The target is bacteriophage lambda head decoration protein D.

Target sequence: MALTAPRNTLARTGDVLDFPVAASTTIHQGALVALSAGYAAPGATATGLVAIGRAEESATAVSAGDAKVRVRRGTFKFANSASGDLIAQADVGADCYIVDDATVAKTNGTNTRSRAGKIVAVDTDGVWVQIGLGQ

Starting binder sequence: SSSSDLSEEEQREMREWFEDIMRNIDERMEEADEDPDGPNYAEIRRNLEANRRFLERFFREQLGES

In silico complex, binder last:
Amino acid sequence: MALTAPRNTLARTGDVLDFPVAASTTIHQGALVALSAGYAAPGATATGLVAIGRAEESATAVSAGDAKVRVRRGTFKFANSASGDLIAQADVGADCYIVDDATVAKTNGTNTRSRAGKIVAVDTDGVWVQIGLGQ
Amino acid sequence: SSSSDLSEEEQREMREWFEDIMRNIDERMEEADEDPDGPNYAEIRRNLEANRRFLERFFREQLGES
């Protein structure tokens, strides 16, 4: 029998997951999200972070794990860096590194930055970065 | 348990996500191990290992693996 009214249904996809958020942390929609000691946090200049994707909506936790952040894997645009860390067309195909939750850089800053993802394209206002996809 | 709530496509996408992240972690640990006297080696190793352990449990739960 065909539908005669709207229905509520649950949906889930393999490219979006909810991750627990670190204590005293706000993650903004559109942020580069990384794991820090097993909790989601906004991307930052730090060692040992693991990039997991982009935040699809904002989330705030008081204690660790009080909230979940919805993270999507995929290819997203972030701000470029400047000078020696500027990402250029010649860098397409190489890895780039997390500066903050909106910015990527060409180098790992002498082991001070963590990998963000693979550079897919560069344009005048940002860098397209593939996060959480096999390459 | 099995992946009763996931379509075959969703399972494949989650498995690809997991495998990509684990490959990246393992590559970064291997790179760090090539220069264990390099800057931040112990911190990098510790943090990557912690995140690796979390992700293994997290994705097993999402995929319903035993």

All structures and outcomes described here are predicted by a model, and none has been measured.

What does reversing a charge with E16K, in the binder's first helix, do? The design scores about the same as its parent, the starting binder, which is retained. Glutamate and lysine both just graze the target's R73, probably too lightly for the charge to matter.

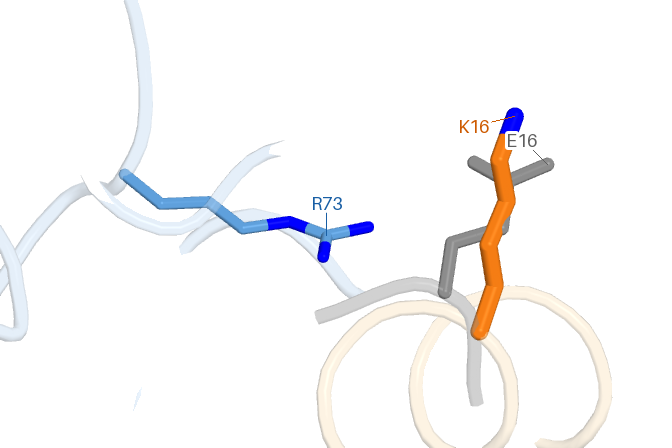
E16K beside the target's R73, with the old side chain in gray, the new one in orange and target residues in blue, as in every close-up. These views use one predicted model apiece and draw its polar contacts as dashes; the discussion ignores those that don't recur across predictions.

How does the binder's second helix respond to I44F and F58S together? The predicted effect is strongly negative, and both are discarded. In the parent, I44 rests against the target's T47 and N111, and F58 against its F19. The mutant cannot be placed reliably on the target. Either added bulk at 44 or the missing ring at 58 could be responsible.

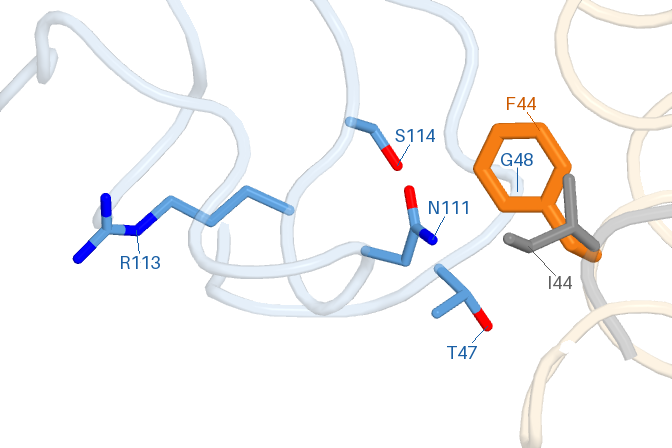
I44F with the target's T47, G48, N111, R113 and S114.

What about M14T in the first helix, paired with N51V in the second? This design is expected to be a weaker binder, so the parent stays. M14 lies against the target's L17, which the shorter threonine hardly reaches. N51 hydrogen-bonds to the target backbone at L35, A37, G38 and G48, whereas valine has no polar group to offer and keeps only the packing against L35 and V50. Both losses plausibly hurt, but their shares are unknown.

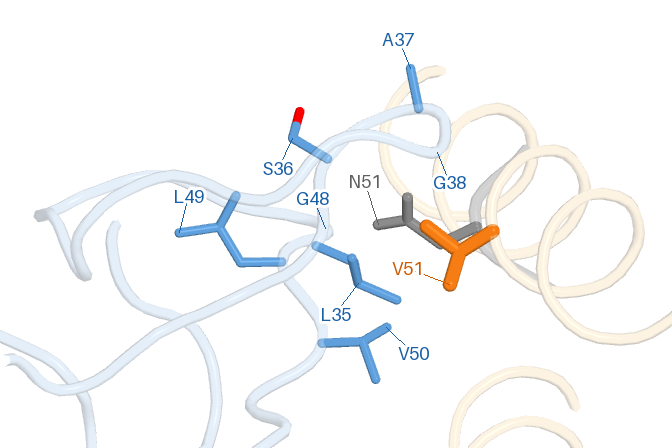
N51V among target residues L35 to G38 and G48 to V50.

Does shrinking a first-helix side chain with D20S make a difference? The design is superior by the score and becomes the parent. Aspartate touches the target's L133, while serine settles against G132. Nearby, the binder's E16 gains a hydrogen bond to the backbone of target G134, and its I21 meets target I52, although hydrogen bonds to target N111 disappear. The benefit may come from how the helix sits more than from serine itself.

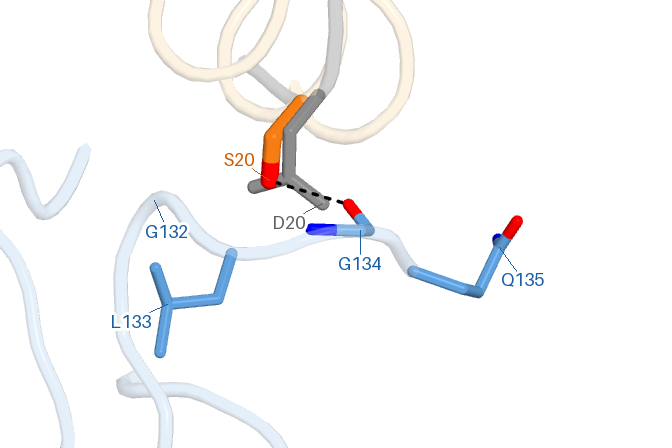
D20S next to the target's G132, L133, G134 and Q135.

What happens with F58V alone? The design is expected to be a far weaker binder and is dropped. The parent's F58 covers the target's L17 and F19, and with valine there is no dependable model of the complex. Valine is also hydrophobic, but it is shorter and less suited to a helix, which suggests that greasiness alone is not enough here.

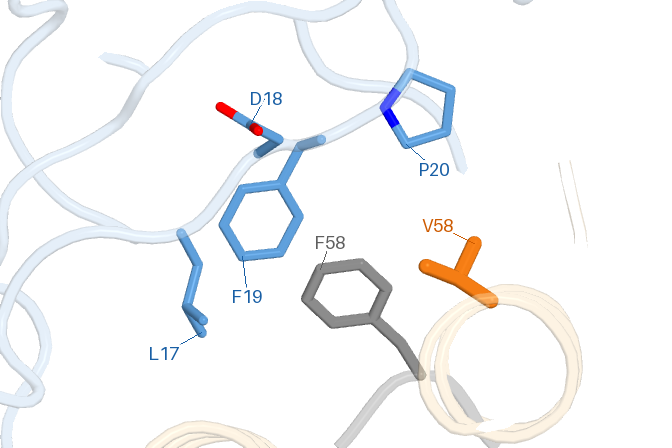
F58V with the target's L17, D18, F19 and P20.

How does E13D, which shortens an acid in the first helix, compare? The predicted effect is neutral, and E13 is kept. Both side chains touch the target's G14 and sit near its negatively charged D15. D13 adds a salt bridge and a backbone hydrogen bond with target R73, but these bring no clear benefit.

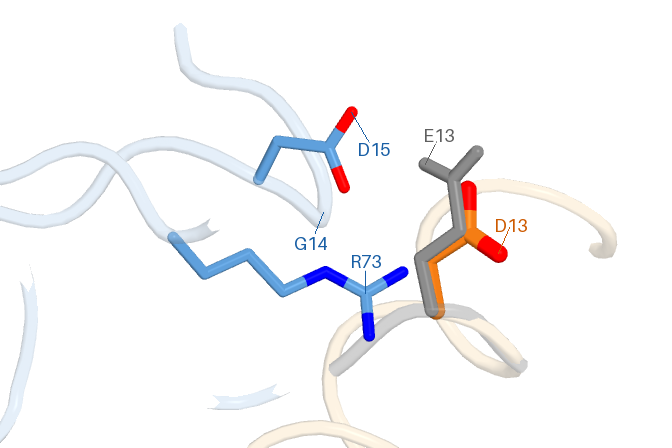
E13D near the target's G14, D15 and R73.

What if E16F accompanies F58V? The design is far inferior by the score, and the parent stands. In this parent, E16 forms a salt bridge with target R73 and a hydrogen bond to the backbone of G134, neither of which phenylalanine's ring could make. The mutant has no trustworthy placement, but F58V does that alone, so the effect of E16F cannot be read.

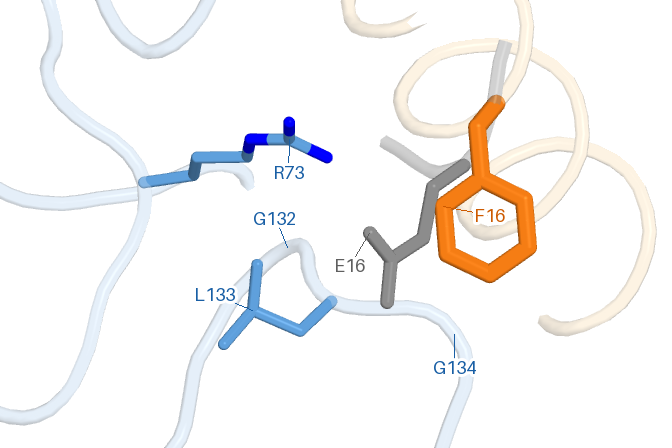
E16F with the target's R73, G132, L133 and G134.

Does moving a side-chain branch with I21L, in the first helix, matter? The predicted effect is positive, and L21 is carried forward alongside S20. Isoleucine touches the target's I52, while leucine reaches both V50 and I52. Fuller coverage of this hydrophobic patch seems to outweigh the loss of the hydrogen bond from binder E16 to target G134.

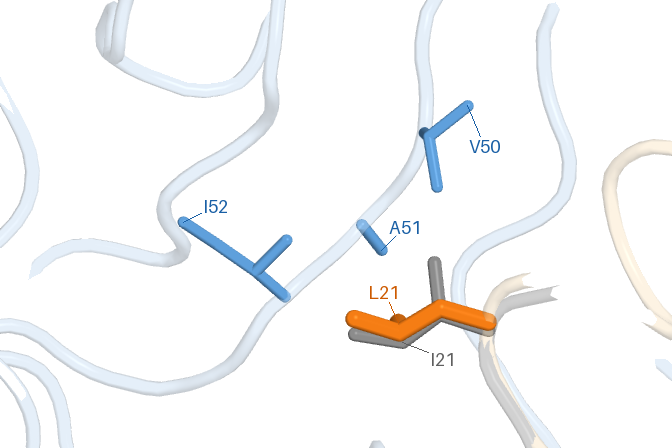
I21L against the target's V50, A51 and I52.

What follows from D5N in the binder's N-terminal loop, together with R28Q in the first helix? The design is expected to be a stronger binder and takes over as parent. D5 has no lasting target contact, whereas N5 makes a backbone hydrogen bond to target R12. R28 holds its positive charge close to the target's R115. Neutral Q28 packs against S114 and R115 and hydrogen-bonds to the backbone of L49. The binder's N24 and E27 also gain polar contacts with R115, and its E31 with target Y97. Relief of repulsion is a plausible explanation, though neither mutation is tested alone.

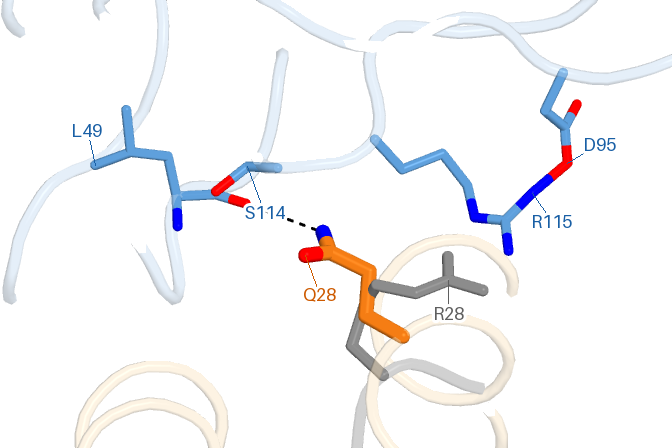
R28Q with the target's L49, D95, S114 and R115.

What does exchanging aromatic rings with W17Y, in the first helix, do? The score is essentially unchanged, and tryptophan remains. W17 touches a broad stretch of the target, including D15 to L17, F19, V71 to R73 and G132, and hydrogen-bonds to the backbone of I52. Tyrosine covers less but keeps that bond and the packing against L17, F19, R73 and G132, which may be the part that counts.

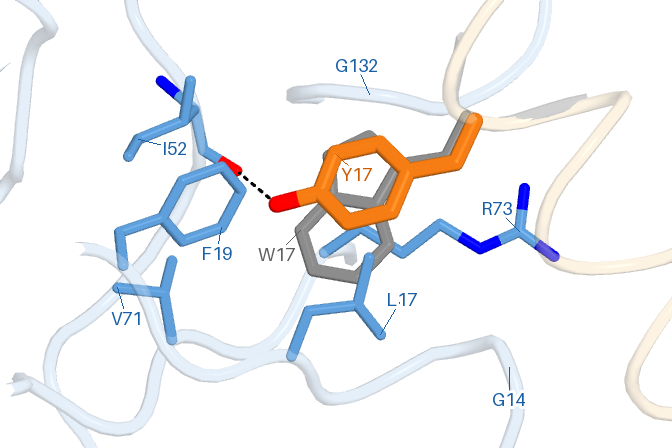
W17Y among the target's G14, L17, F19, I52, V71, R73 and G132.

How does the more polar I44T fare in the second helix? It comes out level with the parent and is not adopted. Threonine gives up isoleucine's contact with target N111 but hydrogen-bonds to target T47, while the binder's E43 loses its own bond to T47. These changes may roughly cancel in a polar loop that accommodates either residue.

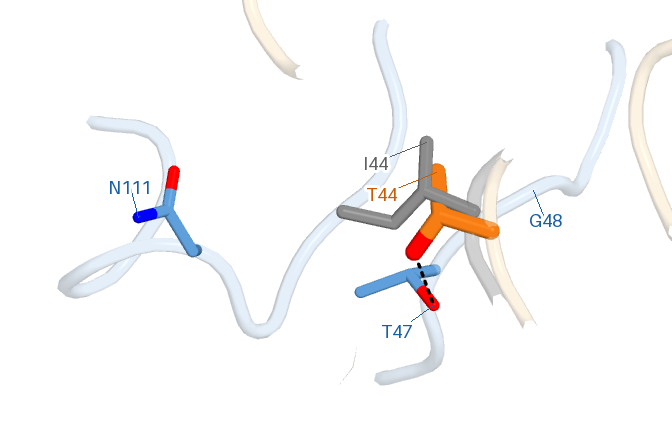
I44T beside the target's T47, G48 and N111.

What is the effect of replacing a second-helix ring through F54L? The design is inferior by the score, so F54 stays. Leucine touches the same target residues, P20, L35 and G38, so the contacts here do not explain the drop. A flat ring may fill the space more snugly. Elsewhere, the binder's N24 loses its hydrogen bond to target R115, and its Q28 loses contact with S114.

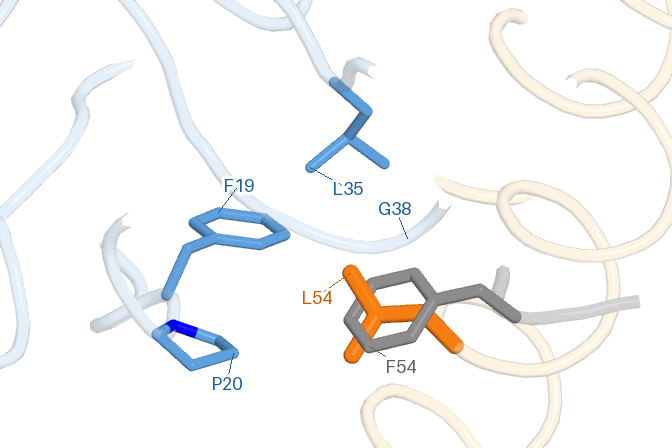
F54L with the target's F19, P20, L35 and G38.

What happens when E31Q removes a charge from the first helix? The predicted effect is negligible, and the parent is kept. Glutamine preserves the hydrogen bonds to the target's Y97 and N108 but loses the packing on Y97 and the salt bridge with R115. That bridge appears dispensable, perhaps because the binder's E27 also pairs with R115.

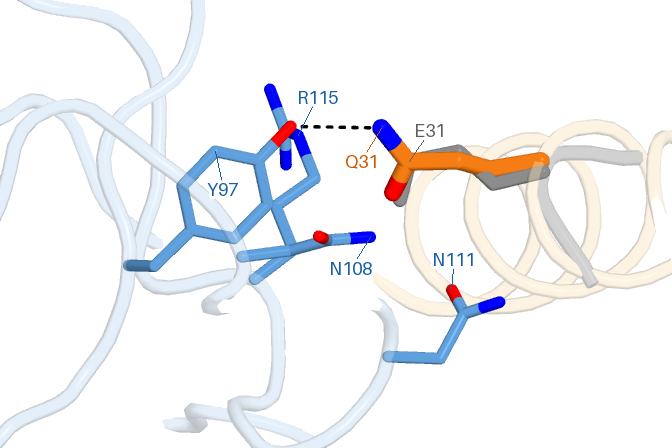
E31Q near the target's Y97, N108, N111 and R115.

And E27W, which puts a large ring on the same helix? The design is expected to bind about as well as the parent, which remains in place. E27 forms a salt bridge with target R115 but also lies near the negative D95. Tryptophan packs against both, so it may be shedding an attraction and a repulsion in similar measure.

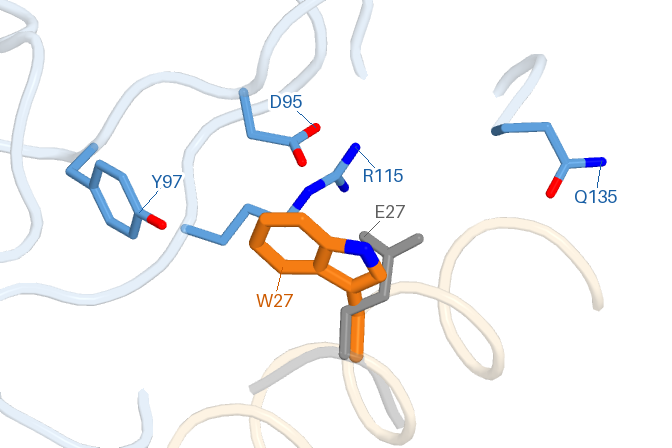
E27W with the target's D95, Y97, R115 and Q135.

What does S20D do, restoring the starting residue in this newer setting? The score hardly moves, and S20 is retained. Serine touches target G132 and hydrogen-bonds to the backbone of L133, while aspartate now bonds to the backbone of G132, G134 and Q135. Serine's earlier advantage therefore seems to depend on the rest of the binder, which has since acquired N5, L21 and Q28.

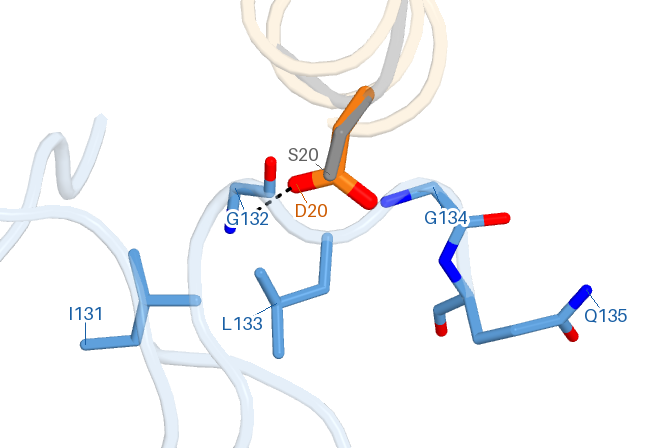
S20D beside target residues I131 to Q135.

How do N47S and F58Y behave together in the second helix? Their combined predicted effect is neutral, and neither is carried forward. S47 still touches target G48 but lacks asparagine's hydrogen bond to the backbone of T47. Y58 keeps a ring against target L17 and F19 and adds a hydrogen bond to the backbone of D18. A gain could be masking a loss, but the contrast with valine supports the importance of an aromatic ring at 58.

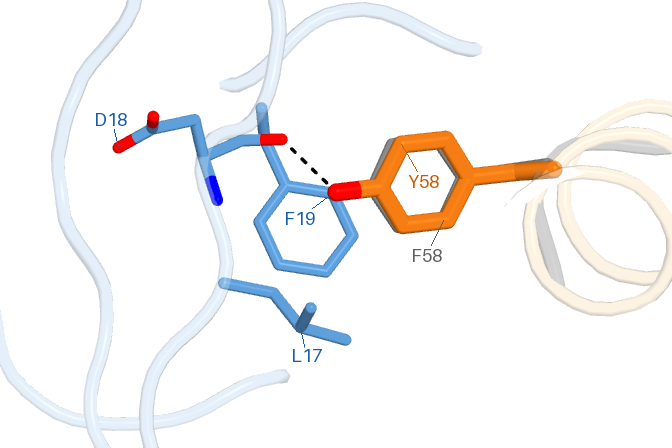
F58Y with the target's L17, D18 and F19.

The best design overall carries D5N, D20S, I21L and R28Q. It is far superior to the starting binder by the score, and its interface is modelled with confidence.

Final binder sequence: SSSSNLSEEEQREMREWFESLMRNIDEQMEEADEDPDGPNYAEIRRNLEANRRFLERFFREQLGES

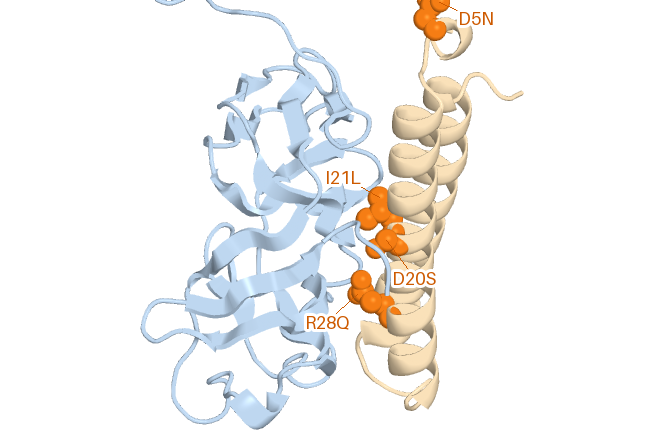
The whole final complex, with the target in pale blue, the binder in pale orange and the side chains that differ from the start as orange spheres.

For this target, the predictions favor two helices that cover its hydrophobic residues with well-fitted side chains. Binder position 58 needs an aromatic ring over target L17 and F19, and position 54 prefers phenylalanine to leucine against P20 and L35. Position 17 takes tryptophan or tyrosine, each combining packing with a hydrogen bond to the target backbone. At 21, leucine is favored over isoleucine for spanning target V50 and I52.

Around these contacts, the predictions favor keeping the binder's M14 against target L17 and its N51 bonded to the target backbone, although the two are only changed together. Neutral glutamine at 28 appears to suit target R115, with the caveat that it arrives alongside N5. Position 20 does well with a small polar residue, and 13, 27, 31 and 44 each tolerate the single substitution tried.

The changes to avoid are replacing the rings at 54 or 58 with smaller side chains, stripping out M14 and N51 together and, probably, placing a positive charge at 28 beside the target's R115. An extra hydrogen bond or salt bridge does not by itself promise stronger predicted binding.